Shaping a nanobody against a TonB C-terminal domain

The binder covers a patch where a helix lies alongside a strand, with a short loop connecting them. This surface mixes hydrophobic and charged side chains, and it belongs to a TonB C-terminal domain-containing protein from Acidipila sp. EB88. The binder is a nanobody of 124 residues, with three binding loops called CDR1, CDR2 and CDR3. All structures and binding effects here are predicted; none are measured.

Target sequence: MQLEQSNTAATPAPLLAVEVLSDTQGLDFNPYMKSLTTSLKPTWQDTLAKAAIPLPDFTGTAVGIRFTVKHDGSVDRLRITSPSGSVAFDRAAWNALLQSAPMPPLPAAFTAAGLELQIRFTAAARSAGSR

Starting nanobody: QVQLQESGGGLVQAGDSLRLSCAASGRTFYIYEMGWFRQAPGKEREFVAGIEIFTDSTHYADFVKGRFTISRDNVKNTVYLQMNSLKPEDTAVYYCAAGLTLRERYRAEDFDYWGQGTQVTVSS

Backbone model:
């Protein structure tokens, strides 16, 4: 289903999709991912709002960023893997990631040096029909 | 994919200034960290200056600090190296480079795309 931006006064709805790229070693990372997205989402919402991106520019807009989380929650090896084509949008997502560091610490049972993640940052116009 | 083309090199006298330009073609120039490297005959390619994405924070090798300035223009897809107070030891081929991964230091192996280079010759 394709999202279309409305000409009404809809506000942006920030969305995050997180994918684990590392071998999870049989561990359940769902609680970790929920903790990470809970801490990241308000920061993404804030940076997106401050970017003041015009509503027509949200159609099909997404940026993918890959990075590594170390055990203490610090992040490194950041790179944009799928640019949106909007400098302001991609900068807002990049800044949200950096401002949210350190991330939650990795589970002690995870023995690799770090966890590689990819996050797809999107924003959609909400329907103006909600009360 | 980005393609890079340097220009602005030439023969100058010690104390002169030169401005190098690097035109980038291809899509999404703004996601690349950009840098200048140089290689004198018989020497390894060495870092000169770099500029980050989004913040435009700049970094310089110790030997050129204060004399050279890197800048970028994302509208024109161009990177510049303003070189002032040139010395004979600045004689080299200067290369523009582009890379995707944020690193603590700018090393040649961190850059994925390279121009053909432009010769700068500084006579005493």
């Amino acid at each position: 289903m394709q999202l279309e931006q409305s000409n009404t006064a809809a506000t942006p709805a920030p969305l995050l999709a997180v994918e684990v790229l590392s071998d999870t070693q049989g561990l359940d990372f769902n609680p970790y991912m929920k903790s990470l997205t809970t801490s990241l989402k308000p920061t993404w919402q804030d940076t997106l709002a401050k970017a003041a991106i015009p509503l027509p520019d949200f159609t099909g807009t997404a940026v993918g960023i890959r990075f590594t989380v170390k055990h203490d929650g610090s992040v490194d090896r950041l790179r944009i893997t799928s640019p949106s084509g909007s400098v302001a949008f991609d900068r807002a997502a990049w800044n949200a990631l950096l401002q949210s560091a350190p991330m939650p610490p990795l589970p002690a049972a995870f023995t690799a040096a770090g966890l590689e993640l990819q996050i797809r940052f999107t924003a959609a116009a909400r329907s103006a029909g909600s009360r | 994919q980005v393609q890079l083309q340097e220009s602005g090199g030439g023969l100058v006298q010690a104390g002169d200034s030169l401005r190098l330009s690097c035109a980038a073609s291809g899509r999404t120039f703004y996601i690349y960290e950009m840098g200048w490297f140089r290689q004198a005959p018989g020497k390894e390619r060495e870092f000169v200056a770099g500029i980050e994405i989004f913040t435009d924070s700049t970094h310089y090798a110790d030997f050129v600090k204060g004399r050279f300035t890197i800048s970028r223009d994302n509208v024109k897809n161009t990177v510049y190296l303003q070189m002032n107070s040139l010395k004979p030891e600045d004689t080299a081929v200067y290369y523009c480079a582009a890379g995707l991964t944020l690193r603590e230091r700018y090393r040649a192996e961190d850059f994925d795309y390279w121009g053909q280079g432009t010769q700068v010759t500084v006579s005493s």

Numbering runs sequentially along each chain, without an antibody scheme. Every substitution is in the binder, and each variant is compared with the parent sequence, meaning the best design so far.

We begin with Y30W in CDR1. The binder's Tyr30 lies against the target's Gly85, Val87 and Asp90, hydrogen bonding to Asp90 and to the Gly85 backbone. The predicted binding call for Y30W is a large loss. The variant cannot be placed reliably on the target. Tryptophan is bulkier and lacks the hydroxyl, so it probably cannot reproduce tyrosine's hydrogen bonds.

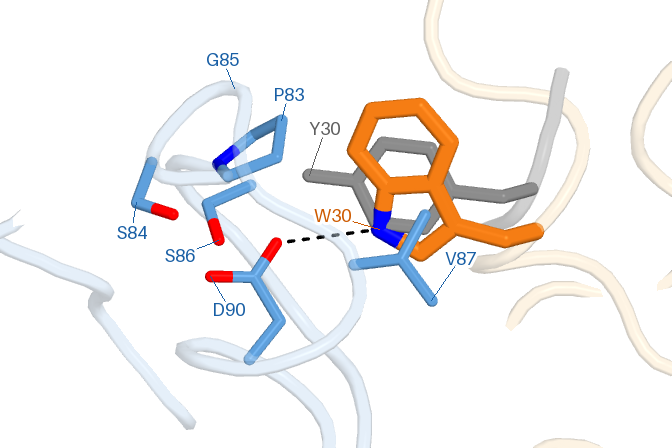
Y30W, with the old side chain in gray, the new one in orange, and target residues including Gly85, Val87 and Asp90 in blue. Here and below, any dashes link polar atoms that lie close in one sampled model; some don't hold up in repeat predictions, and the text doesn't count them.

F54Y alters CDR2, where the binder's Phe54 nestles among the target's Ile80, Asp90, Arg91 and Trp94. For F54Y, predicted binding is far lower. No convincing complex emerges. Tyrosine adds only a hydroxyl, which suggests that this space between strand and helix has little tolerance for extra length or a polar tip.

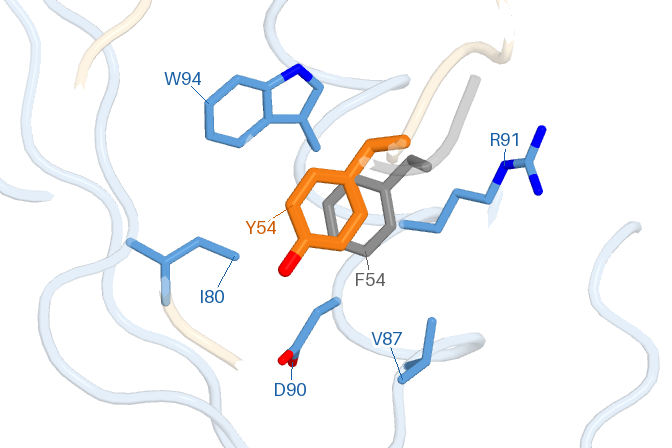
F54Y among the target's Ile80, Asp90, Arg91 and Trp94.

Next door, I53M replaces the binder's Ile53, which rests on the target's Trp94. Modelling I53M suggests much poorer binding. The binder's position becomes uncertain, leaving no new contacts to interpret. A long, flexible methionine may support this turn of CDR2 less well than a compact residue does.

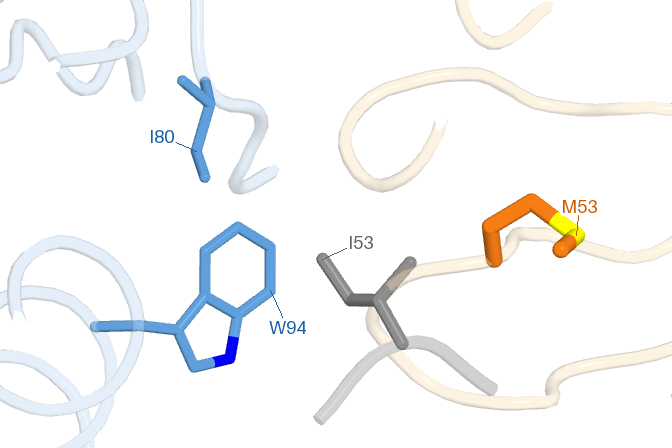
I53M beside the target's Ile80 and Trp94.

Y30H+L100W changes the binder's Tyr30, the partner of the target's Gly85 and Asp90, along with Leu100 in CDR3, which only grazes the target's Leu78 and Arg79. The predicted consequence is greatly weakened binding. No dependable arrangement is found. Histidine may be too short to make tyrosine's bonds, or tryptophan may crowd the strand, but the pair does not separate these effects.

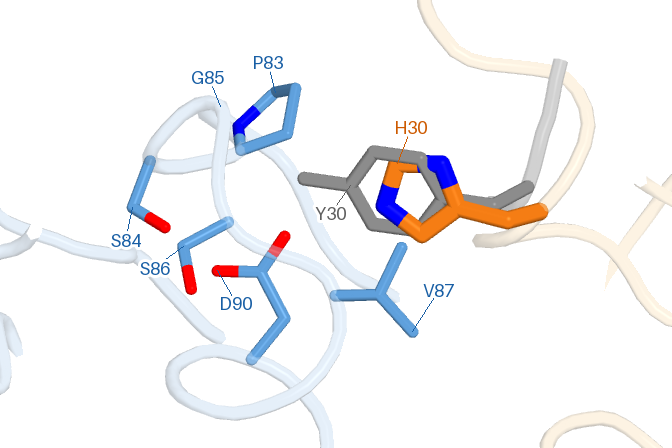
Y30H near the target's Gly85, Val87 and Asp90.

F54L removes the binder's aromatic ring from between the target's Ile80 and the helix residues Asp90, Arg91 and Trp94. Here F54L sharply lowers predicted binding. The complex is no longer well defined. Since leucine is also hydrophobic, the size and flat shape of phenylalanine probably matter as well as its greasiness.

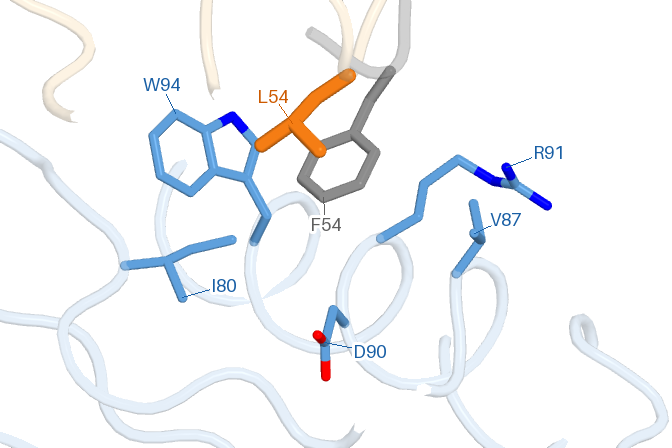
F54L laid onto the parent's pose, with the target's Ile80, Arg91 and Trp94.

L102M falls in CDR3, where the binder's Leu102 forms a backbone-to-backbone hydrogen bond with the target's Leu78. The computed binding call for L102M is a gain. Met102 keeps that bond, adds a backbone bond with the target's Arg77, and lies against Leu78 and Trp94. Its unbranched side chain plausibly reaches this hydrophobic surface while letting the loop settle along the strand. L102M is carried forward into the parent sequence.

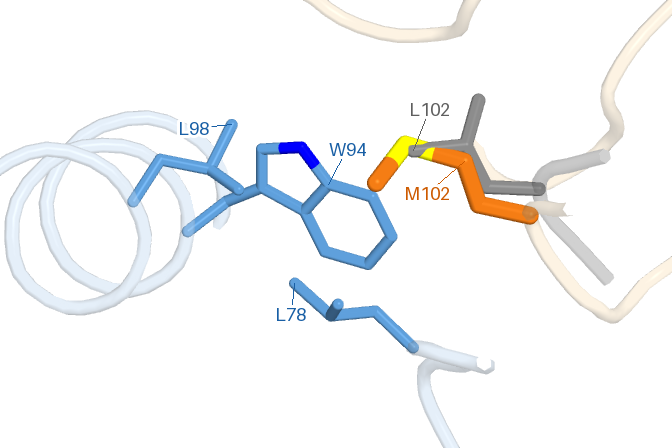
L102M with the target's Leu78, Trp94 and Leu98.

Y30G+F54R replaces two binder rings: Tyr30, beside the target's Val87 and Asp90, and Phe54, between its Ile80 and Trp94. For this pair, expected binding is far lower. The prediction offers no trustworthy placement. Glycine removes the tyrosine side chain altogether, while arginine would bring positive charge near the target's Arg91, and either could be enough.

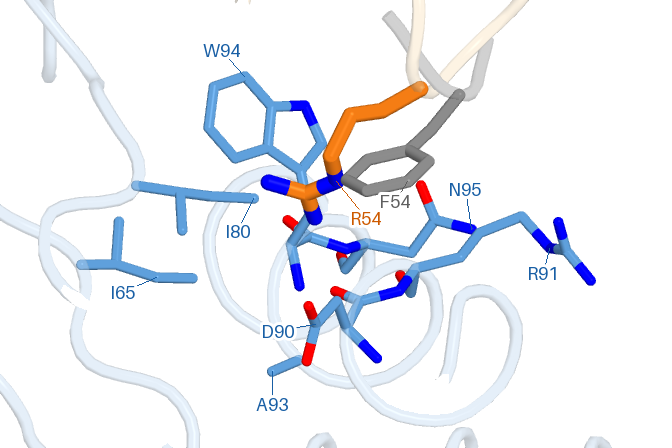
F54R superimposed on the parent's pose, among the target's Ile80, Asp90, Arg91 and Trp94.

F54S puts a small polar residue where the binder's Phe54 meets the target's Ile80, Asp90, Arg91 and Trp94. Modelling F54S points to much poorer binding. No clear binding mode remains. Serine would probably leave most of the ring's space empty and the neighbouring hydrophobic surfaces uncovered.

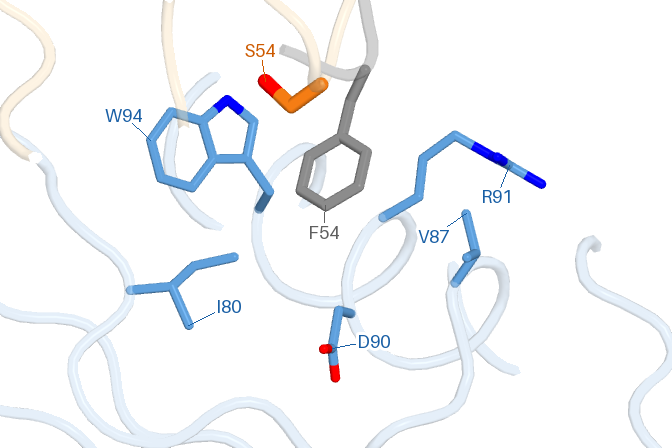
F54S laid onto the parent's pose, near the target's Ile80, Arg91 and Trp94.

T101F+E104N changes CDR3. The binder's Thr101 leans on the target's Arg77, while its Glu104 forms a salt bridge with the target's Lys70 and sits near the like-charged Asp76. The expected consequence is weakened binding. Phe101 only brushes the target's Leu78 and Arg79, and Asn104 holds no steady contact. The binder's Arg103 is no longer close to the target's Arg77, but the lost packing and salt bridge together seem to outweigh any relief from repulsion.

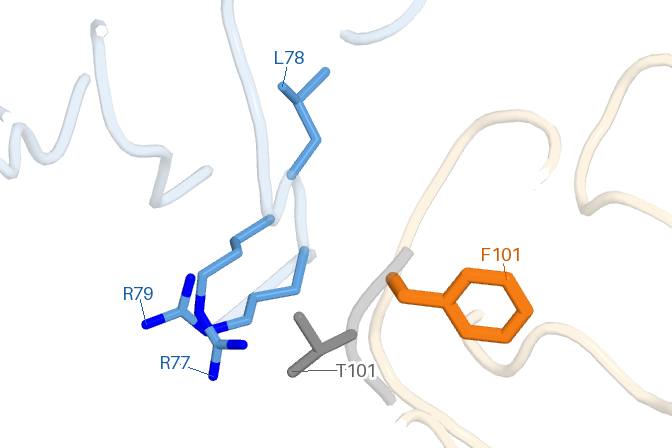
T101F alongside the target's Arg77, Leu78 and Arg79.

F54W enlarges the binder ring that sits against the target's Ile80, Asp90, Arg91 and Trp94. Here F54W lowers modelled binding by a wide margin. The variant finds no reliable seat on the target. Being aromatic is evidently insufficient, and the double ring is probably too large for the space.

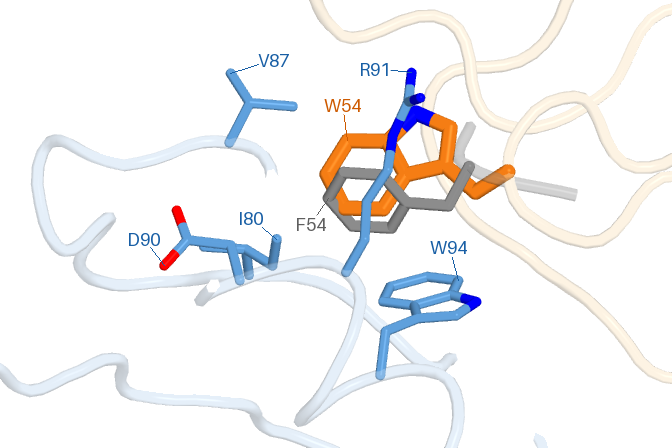
F54W among the target's Ile80, Asp90, Arg91 and Trp94.

I31P replaces the binder's Ile31, a CDR1 residue touching the target's Ile80 and Pro83. The predicted call for I31P is a large loss of binding. The resulting complex is too uncertain to read. Proline offers less hydrophobic reach and restricts the backbone, so it may both lose this packing and displace the neighbouring Tyr30.

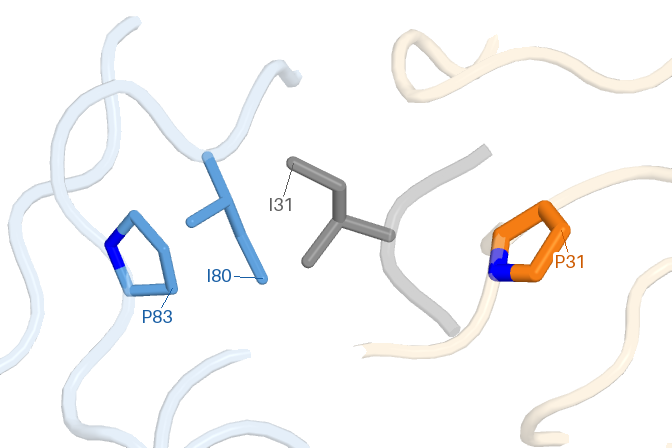
I31P next to the target's Ile80 and Pro83.

I53P+L100V changes the binder's Ile53, on the target's Trp94, and its Leu100, which in this parent rests against the target's Arg79. For I53P+L100V, predicted binding is higher. Pro53 keeps the Trp94 contact, and Val100 touches both Arg77 and Arg79 of the target. The binder's Thr101 trades its packing on Arg77 for backbone hydrogen bonds with the target's Arg77 and Leu78, plus packing on Leu78. In CDR1, Thr28 leaves the target's Pro83, and Tyr30 loses its bond to Gly85.

Proline may stiffen the CDR2 turn, and valine, which favours an extended backbone, may help CDR3 pair with the target strand. Neither is tested alone, so the credit belongs to the pair. Both join L102M in the parent sequence.

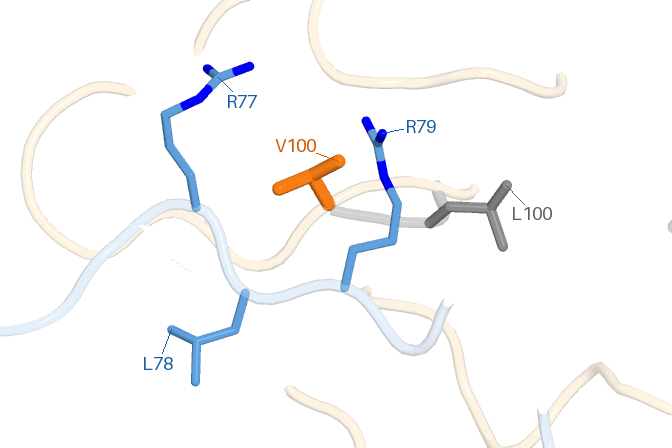
L100V beside the target's Arg77, Leu78 and Arg79.

P53V+F54Y alters adjacent binder residues that both touch the target's Trp94, with Phe54 also meeting Ile80, Asp90 and Arg91. Modelling this pair suggests much poorer binding. It yields no credible placement. F54Y alone was very costly in an earlier parent and could explain the result, so we learn little about valine here.

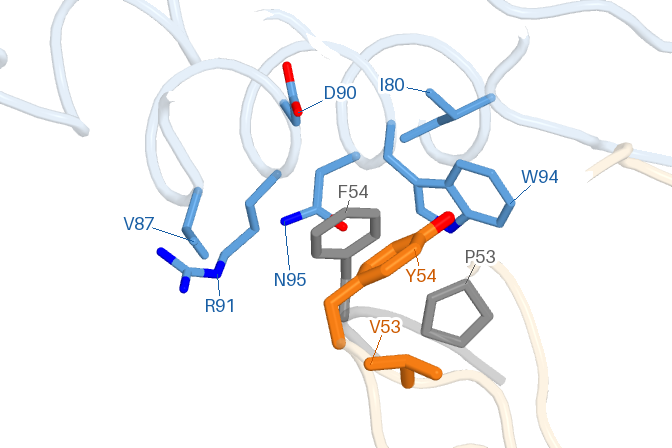
P53V+F54Y overlaid on the parent's pose, with the target's Ile80, Arg91, Trp94 and Asn95.

V100K+R103D changes the charges on CDR3. The binder's Val100 lies against the target's Arg77 and Arg79, while its Arg103 now makes a backbone hydrogen bond to the target's Asp76 and touches Asp76 and Leu98. The computed consequence is greatly weakened binding. Asp103 gains a salt bridge with the target's Arg77, but Lys100 brings its positive charge close to Arg79. The binder's Thr101 also loses its backbone bonds to the strand, although Met102 regains one with Arg77. Repulsion and disturbed strand pairing probably cost more than the new salt bridge returns.

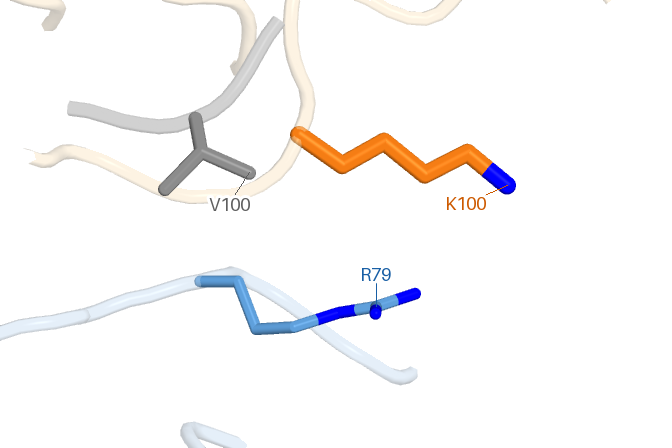
V100K at the target's Arg79, with the parent binder laid onto the variant's pose.

Y30L+T55S replaces the binder's Tyr30, which touches the target's Val87 and hydrogen bonds to Asp90, and its Thr55, which skims the target's Trp94, Asn95 and Leu98. Here the pair strongly lowers predicted binding. Leu30 retains the Val87 contact but loses Asp90, and Ser55 has no lasting contact. The missing Asp90 interaction is the likelier cause, though a contribution from T55S cannot be excluded.

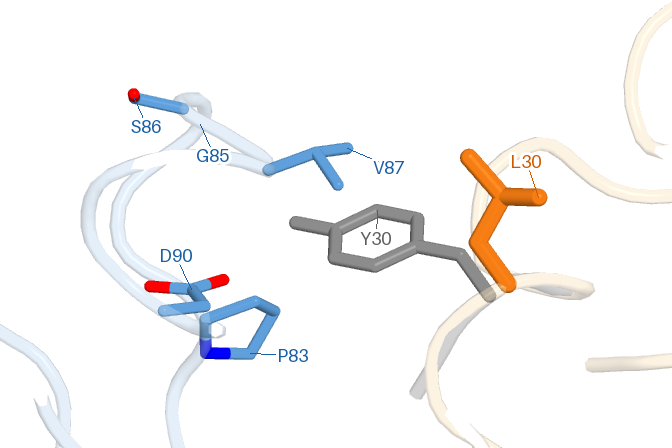
Y30L near the target's Gly85, Val87 and Asp90.

Y30E+I31M changes neighbours in CDR1: Tyr30, against the target's Val87 and Asp90, and Ile31, against its Ile80 and Pro83. The modelled binding call is a large loss. The binder has no well-supported position. Glutamate would face the like charge of Asp90, and methionine may fit less snugly than isoleucine, but their shares are unknown.

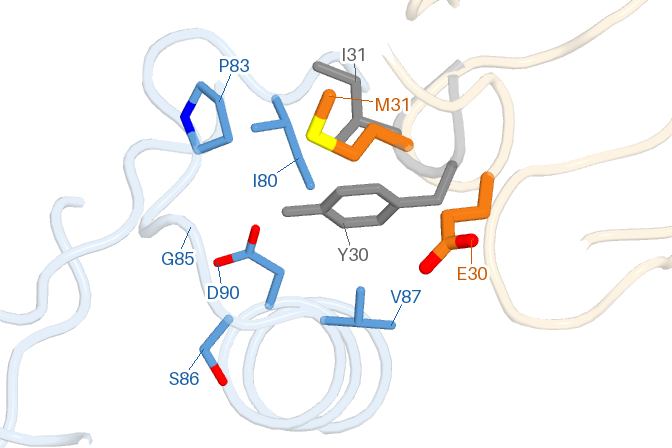
Y30E+I31M laid onto the parent's pose, with the target's Ile80, Pro83, Val87 and Asp90.

R103H shortens the binder's Arg103, which contacts the target's Asp76 and Leu98. For R103H, expected binding is lower. His103 preserves both the backbone hydrogen bond and the packing with Asp76 but no longer reaches Leu98, and the binder's Thr101 stops resting on the target's Leu78. Arginine's length probably helps span this patch, and its charge may suit the nearby aspartate.

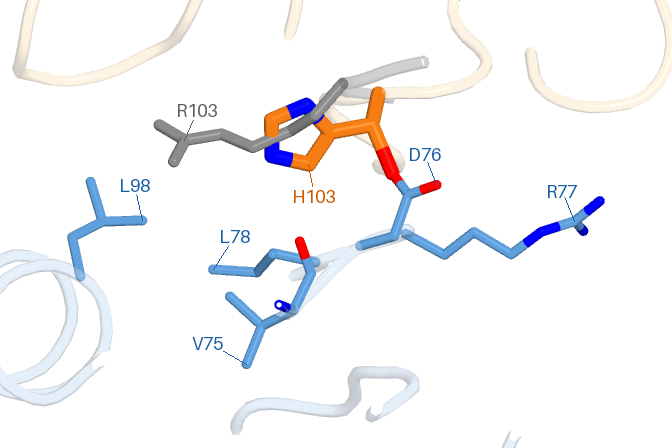
R103H with the target's Asp76, Leu78 and Leu98.

D112G removes the side chain of the binder's Asp112, a CDR3 residue in only glancing contact with the target's Arg79. Modelling D112G suggests essentially unchanged binding. Gly112 makes no consistent contact, which fits a position at the margin of the interface. The substitution is not carried forward.

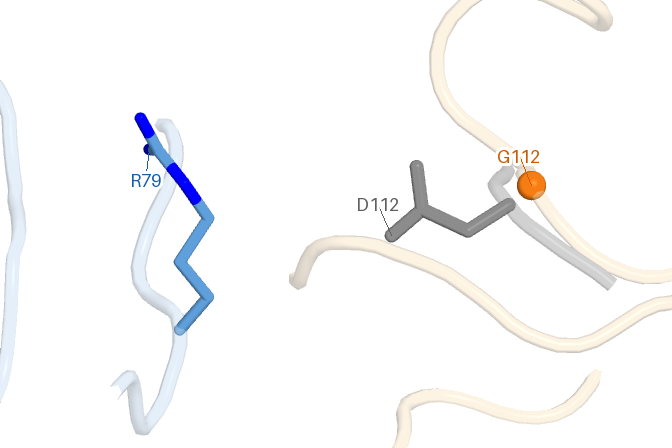
D112G near the target's Arg79.

The best design overall is therefore I53P+L100V+L102M. It is predicted to bind far better than the starting nanobody, and its interface is modelled with moderate confidence.

Final nanobody: QVQLQESGGGLVQAGDSLRLSCAASGRTFYIYEMGWFRQAPGKEREFVAGIEPFTDSTHYADFVKGRFTISRDNVKNTVYLQMNSLKPEDTAVYYCAAGVTMRERYRAEDFDYWGQGTQVTVSS

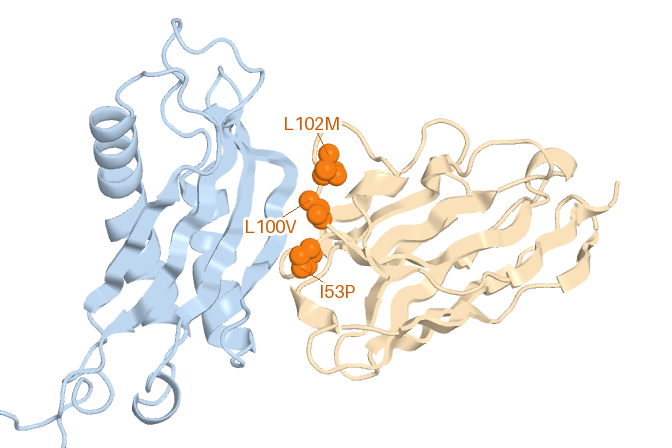
The whole final complex, with the target in pale blue, the binder in pale orange, and side chains that differ from the start as orange spheres.

What does this target want from a binder? At its helix, the predictions favour two particular aromatic residues. Binder position 54 calls for phenylalanine among the target's Ile80, Asp90, Arg91 and Trp94, since tyrosine, tryptophan, leucine and serine each fare far worse. Binder position 30 favours tyrosine, which can cover the target's Val87 while hydrogen bonding to Asp90. Compact hydrophobic residues flank these rings, with the binder's Ile31 on the target's Ile80 and Pro83, and its Pro53 on the target's Trp94.

Along the strand, the predictions favour a CDR3 that pairs backbone to backbone with the target's Arg77 and Leu78. In the final binder, Thr101 supplies those bonds, between a small branched Val100 and a flexible Met102 that now rests on the target's Arg77. The binder's long Arg103 reaches the target's Asp76 and Leu98, while its acidic Glu104 and Asp110 form salt bridges with the target's Lys70 and Arg77, respectively.

The predictions argue against replacing either aromatic anchor, and against proline at binder position 31, methionine at 53 or histidine at 103. On the less direct evidence of paired substitutions, they also discourage a positive charge at 100, a bulky ring at 101, an acid at 103 and the loss of the acid at 104.